The target is CsgH from Agrobacterium, a chaperone of curli-like amyloid fiber formation, in this sequence: MVPFFLNALFADGAIAQSSDIYLGTVTDERVTRCGILVNADDMIRIEPFLEGRKDLQGRVVLDLIKDSAAGKSQSRQASGFANGAAGKILASTGRPSDVTVVLTATDRSGKALCEMRRSMKFDAAPTKI

We start from this 68-residue minibinder: SEYPTEADQRAIDALLNLLGAMRKAGVSKEARKAVRALIRSYASKYKNYELYYQDDDGDDIPITPPLA

Modelled complex:
Amino acid sequence: MVPFFLNALFADGAIAQSSDIYLGTVTDERVTRCGILVNADDMIRIEPFLEGRKDLQGRVVLDLIKDSAAGKSQSRQASGFANGAAGKILASTGRPSDVTVVLTATDRSGKALCEMRRSMKFDAAPTKI
Amino acid sequence: SEYPTEADQRAIDALLNLLGAMRKAGVSKEARKAVRALIRSYASKYKNYELYYQDDDGDDIPITPPLA
């Protein structure tokens, strides 16, 4: 048991270094956790997630504010969600950059379910050998 | 299509980088407008994608129409 988990952790550790979980603030009892998944490869990939009751429906808005040597840009994507999945939003941007993510999730009546604001700094992508 | 593909977001990122380099090099306003129009053509294919770019004076310039 332990050697298998240790080996998986080391392999997953290398993969986890390229994929991180950032938790948002849950604002409703129907949600168990929410946040973003961040995968930092040559591009930074950001996906929101929301876990909770299977019948929960609503809307997710993800704002991406990127600050880099090229200037400052901001994007917004919005998606409906059902069955606890907000998998239609994938935000992608380049590096090196400073990135601020703003996540907002609401139910169909507009009640807050999840809120997140996270700033992250990404150095240049590693050189491929 | 409703949501931007990763390929289009990669292309938009490259064009924004070009726009920044052109600005720093003093490239003409007209040539920079052409690059912004190209970015708009990539971004405006999607109903659920809104994009802004902050110019030299710090003003946000909408590239796409705002979301509903």

The site is mostly β-strand. The binder's first strand pairs backbone to backbone with target K72, Q74 and R76, while its first helix lies against target D42, M43, R45 and the stretch from L90 to G94. All structures here are computed, and each change in binding comes from a model's assessment of the interface, with nothing measured. We compare each design with the best so far, the baseline.

## Design 1: position 54

With Q54K, predicted binding is essentially unchanged. Lysine, like glutamine, pairs with the backbone of target K72 and rests against that residue, so the side chain seems to matter little here. We keep the starting design.

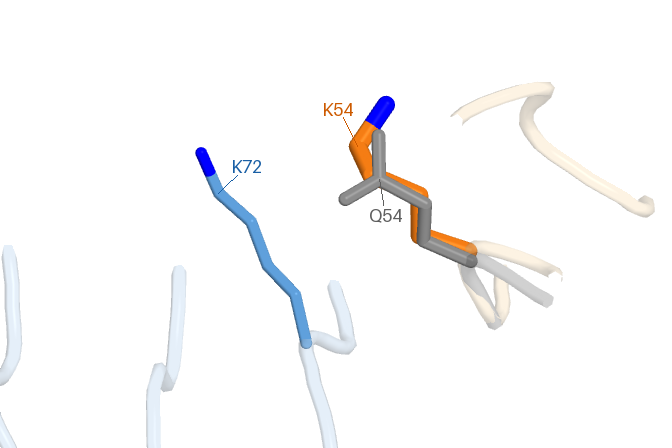
Q54K beside target K72, with the old side chain gray, the new one orange and target residues blue. Each close-up shows one of several predicted models, with close polar atoms joined by dashes; only those that persist from model to model count as bonds in the text.

## Design 2: position 48

N48G, in the loop before the first strand, ranks lower. Asparagine only grazes target R76, Q77 and A78, whereas glycine forms a backbone hydrogen bond with A78. But binder Y3 loses target K88, and binder P4 loses target Q77. These losses, or glycine's flexibility, may outweigh the new bond.

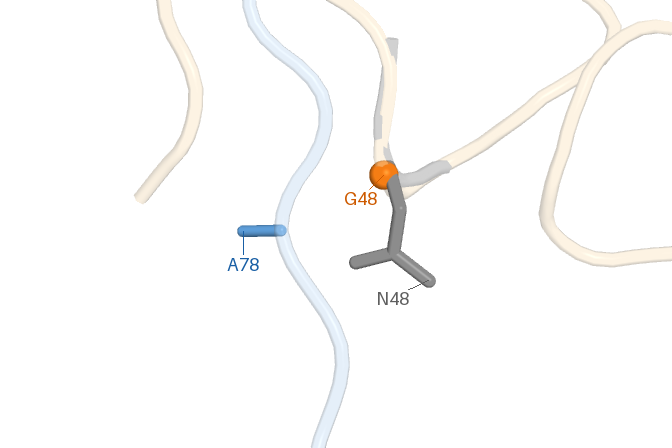
N48G beside target A78.

## Design 3: position 9

Q9E, in the first helix, is computed to be unfavorable. Glutamine lies against target A91 and S92 and hydrogen-bonds to the backbone of L90 and S92. Glutamate keeps the packing but loses the L90 bond, plausibly because a carboxylate has no hydrogen to donate.

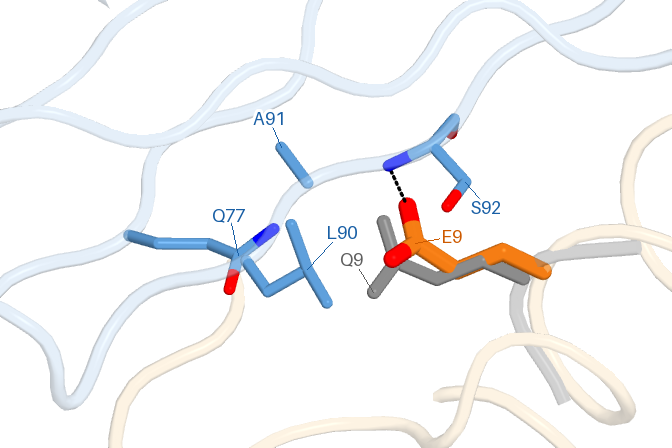
Q9E with target Q77, L90, A91 and S92.

## Design 4: position 9

With Q9R, predicted binding is weaker. Arginine touches target L90 and S92 but makes none of glutamine's hydrogen bonds to their backbone. It can donate hydrogens, but is probably too long for this spot. Together with glutamate, this suggests a preference for a neutral amide of glutamine's reach.

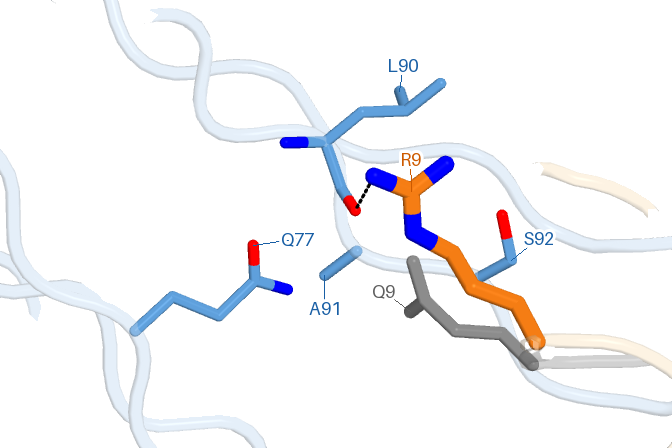
Q9R with target Q77, L90, A91 and S92.

## Design 5: positions 6, 16, 49 and 50

E6D, L16R, Y49L and E50P together rank far lower, with no reliable binding arrangement. In the baseline, binder E6 forms a salt bridge with target R45, L16 sits at the fringe, Y49 covers target S75 and Q77, and E50 pairs with target R76. Proline lacks the amide hydrogen used in strand pairing, and aspartate has less reach, but we cannot separate the causes.

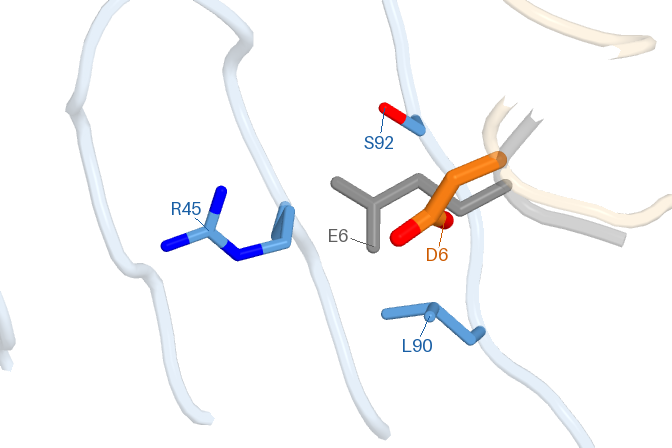
E6D laid onto the baseline pose, with target R45, L90 and S92.

## Design 6: position 3

Predicted binding is improved by Y3N, in the N-terminal loop. Tyrosine hydrogen-bonds to target S79 and lies against S79 and K88. Asparagine instead bonds to target Q77 and the backbone of A78. Binder Q9 also gains a bond to Q77, and binder N48 pairs with A78, so the smaller amide seems to let a polar network form. This becomes the baseline.

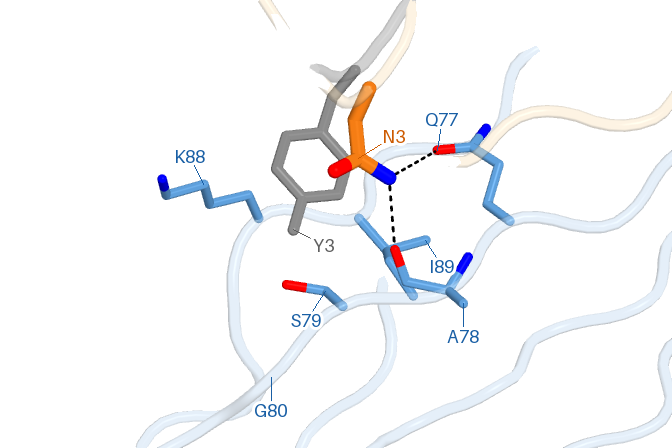
Y3N with target Q77, A78, S79 and K88.

## Design 7: positions 12, 44, 50 and 54

I12V, S44Q, E50S and Q54K in combination give stronger predicted binding. Helical positions 12 and 44 have no consistent target contact before or after, but the strand slides along the target by two residues. Binder position 50 now pairs with Q74 instead of R76, and N48 takes over R76. Binder K54 leaves target K72 to rest against A69 and G71.

Binder N3 and Q9 lose their hydrogen bonds to target Q77, though N3 now leans on it. The new register may fit better, but no single substitution earns the credit, and Q54K alone was neutral in the starting design. All four enter the baseline.

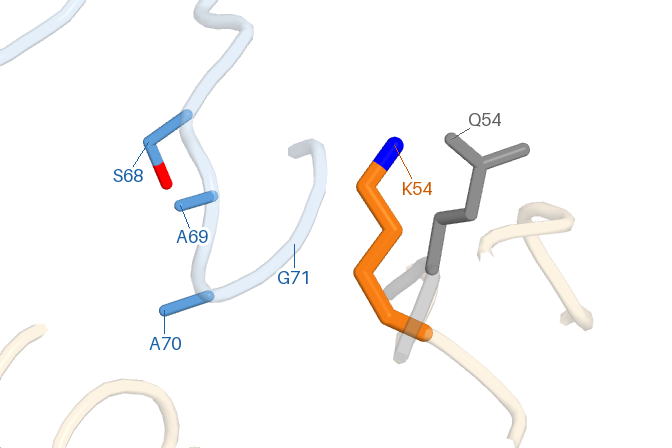
Q54K, with the old binder laid onto the new pose, beside target S68, A69, A70 and G71.

## Design 8: position 13

D13S, in the first helix, is computed to be favorable. Aspartate touches target M43, forms a salt bridge with K66 and bonds to the backbone of G94. Serine keeps only M43 and adds contact with T93. Meanwhile binder Q9 regains its bond to target Q77, and binder N17 bonds to the backbone of target R95. A small neutral residue may let the helix settle well enough to repay the lost salt bridge. We carry it forward.

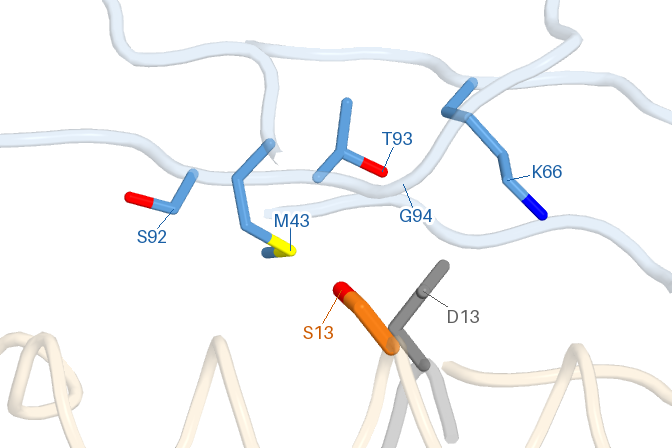
D13S with target M43, K66, T93 and G94.

## Design 9: positions 4, 16, 48 and 52

With P4A, L16I, N48M and Y52E, predicted binding is sharply reduced, and the model cannot place the binder with confidence. In the baseline, binder P4 touches target Q77, L16 is peripheral, and N48 and Y52 pair with and lie against target R76 and K72, respectively. Glutamate might seem a good partner for that lysine, but it removes an aromatic surface. Its own effect is unresolved.

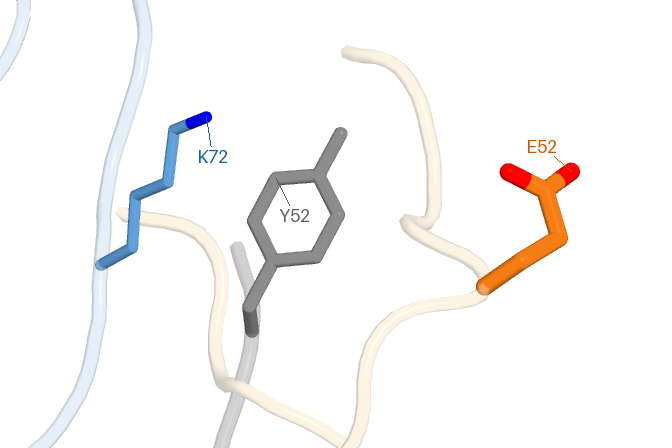
Y52E laid onto the baseline pose, beside target K72.

## Design 10: positions 6, 10, 13 and 53

The set E6Q, R10Y, S13Y and Y53R ranks much lower and has no dependable pose. It removes the charges behind the salt bridges from binder E6 to target R45 and from binder R10 to target D42. It also puts a large ring where serine meets target M43 and T93, while binder Y53 only brushes target A70. Lost charge pairing and crowding are both plausible causes.

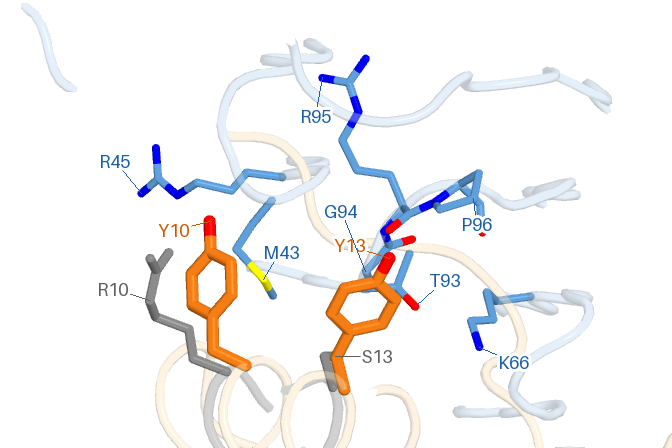
S13Y and R10Y laid onto the baseline pose, with target M43, R45, K66 and T93.

## Design 11: positions 3, 49, 52 and 54

For N3G, Y49Q, Y52M and K54R, predicted binding is far weaker, and the placement is uncertain. The original binder residues rest on target Q77, S75, K72 and A69, respectively. Replacing both tyrosines may cost packing and strand stability, though the other substitutions could contribute.

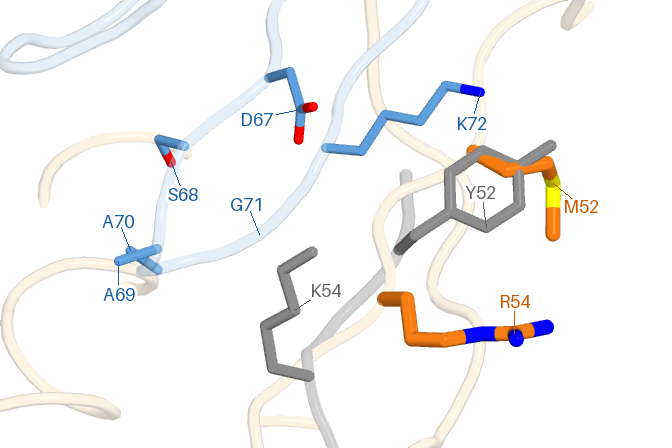
K54R and Y52M laid onto the baseline pose, with target A69, G71 and K72.

## Design 12: positions 20, 48, 50 and 67

G20D, N48Y, S50N and L67N are computed to be strongly unfavorable as a group, with no clear docking arrangement. In the baseline, binder G20 just reaches target A70, N48 and S50 pair with target R76 and Q74, and binder L67 lies against Q74. Asparagine tends to suit strands poorly and is more polar than leucine, but the cause remains open.

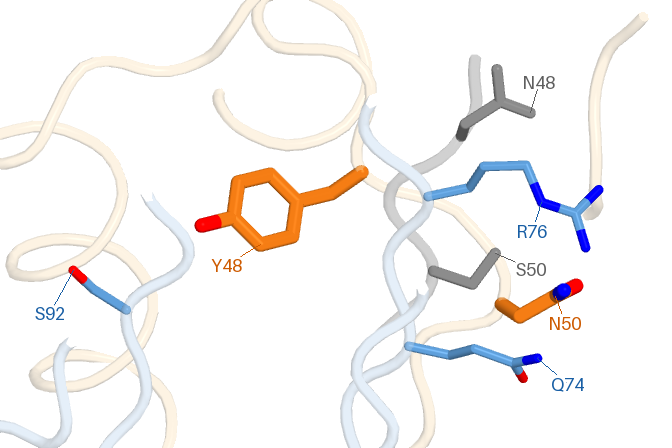
S50N and N48Y laid onto the baseline pose, with target Q74, R76 and S92.

## Design 13: position 49

Y49G ranks far lower, and the model finds no convincing complex. Tyrosine covers target S75 from the start of the binder's strand. Glycine removes that surface and frees the backbone, so both packing and strand shape probably suffer. Here the loss does trace to one position.

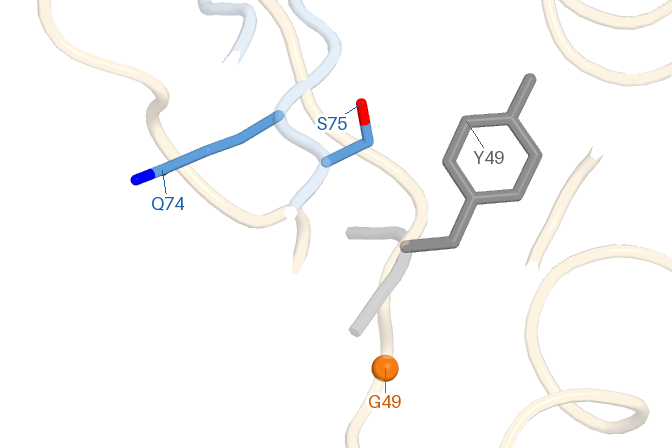
Y49G laid onto the baseline pose, with target Q74 and S75.

## Design 14: position 51

With L51Y, predicted binding is greatly reduced. Leucine rests against target S73, and tyrosine adds a hydrogen bond to it and contact with S75. Yet binder S13 loses target M43 and T93, and binder N17 loses target R95. The larger ring seems to gain locally while displacing the helix.

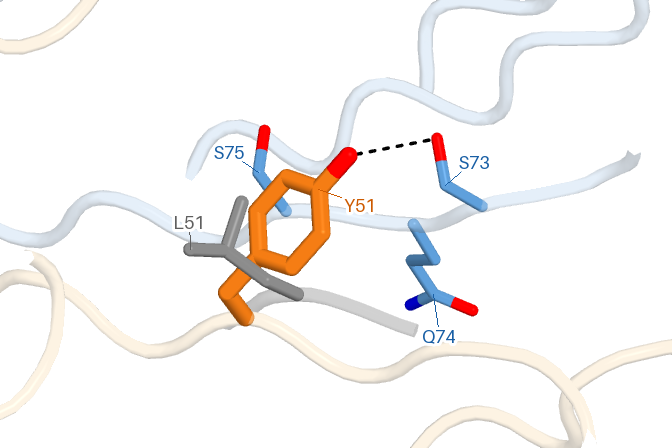
L51Y, with the old binder laid onto the new pose, beside target S73, Q74 and S75.

## Design 15: positions 10, 16, 17 and 52

R10Y, L16M, N17Q and Y52F yield much weaker predicted binding and no trustworthy pose. Binder R10 can no longer form its salt bridge with target D42, and the amide that bonds to target R95 is lengthened. The changes at binder L16, on the fringe, and Y52, against target K72, look mild. R10Y is a reasonable suspect, but it is never tested alone.

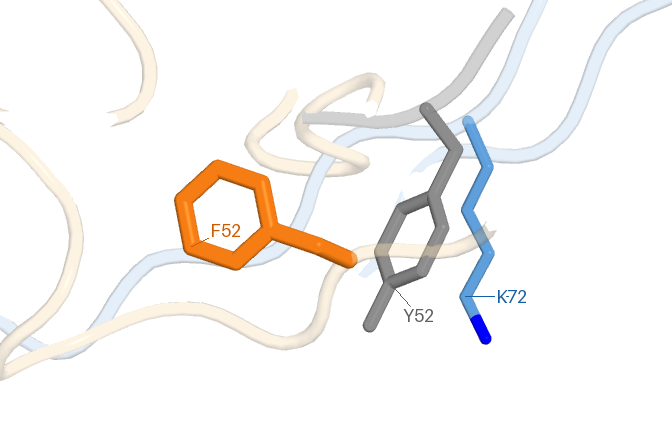
Y52F laid onto the baseline pose, beside target K72.

## Design 16: positions 9, 13, 17 and 67

Q9L, S13G, N17V and L67G together rank much lower, with the binding mode unresolved. Leucine and valine cannot supply the side-chain hydrogen bonds of binder Q9, to target Q77, L90 and S92, or binder N17, to target R95. The glycines remove side chains that meet target M43, T93 and Q74. Any of these losses could contribute.

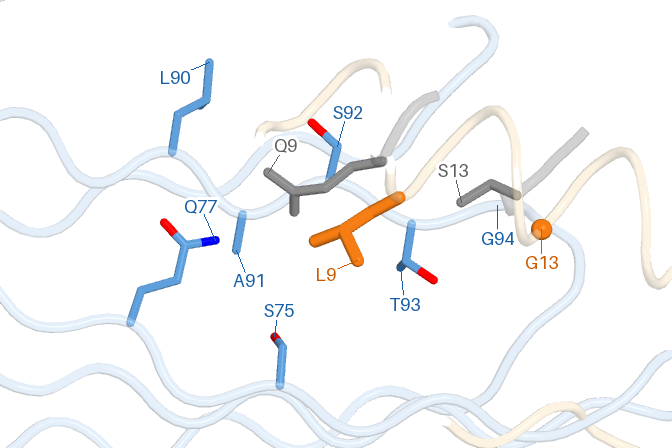
Q9L and S13G laid onto the baseline pose, with target Q77, L90, A91, S92 and T93.

## What the target asks of a binder

The best is design 8, carrying Y3N, I12V, D13S, S44Q, E50S and Q54K. Its predicted binding is far stronger than at the start, and its interface is modelled with confidence.

Its sequence is: SENPTEADQRAVSALLNLLGAMRKAGVSKEARKAVRALIRSYAQKYKNYSLYYKDDDGDDIPITPPLA

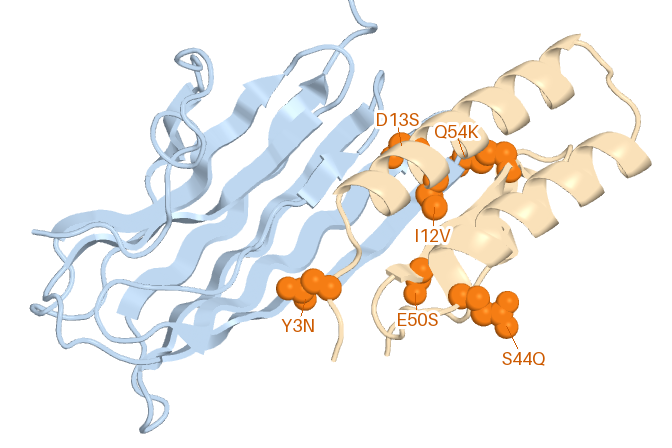
The final complex, with the target pale blue, the binder pale orange and side chains that differ from the start as orange spheres.

The predictions favor a binder whose positions 48, 50 and 52 pair with the backbone of target R76, Q74 and K72. Between them, they favor tyrosine at 49 over target S75 and the more compact leucine at 51 against target S73.

In the helix, they favor glutamine at 9, bonding to target Q77, L90 and S92, and a small neutral serine at 13 against target M43 and T93. In the loop, asparagine at 3 suits target Q77 and A78. Binder E6 and R10 complement the charges of target R45 and D42, and binder N17 reaches the backbone of target R95, although these three are only ever changed in groups.

The predictions disfavor glutamate or arginine at 9, glycine at 48 or 49, and tyrosine at 51. A new local hydrogen bond appears to be worth little here if the rest of the binder loses contact.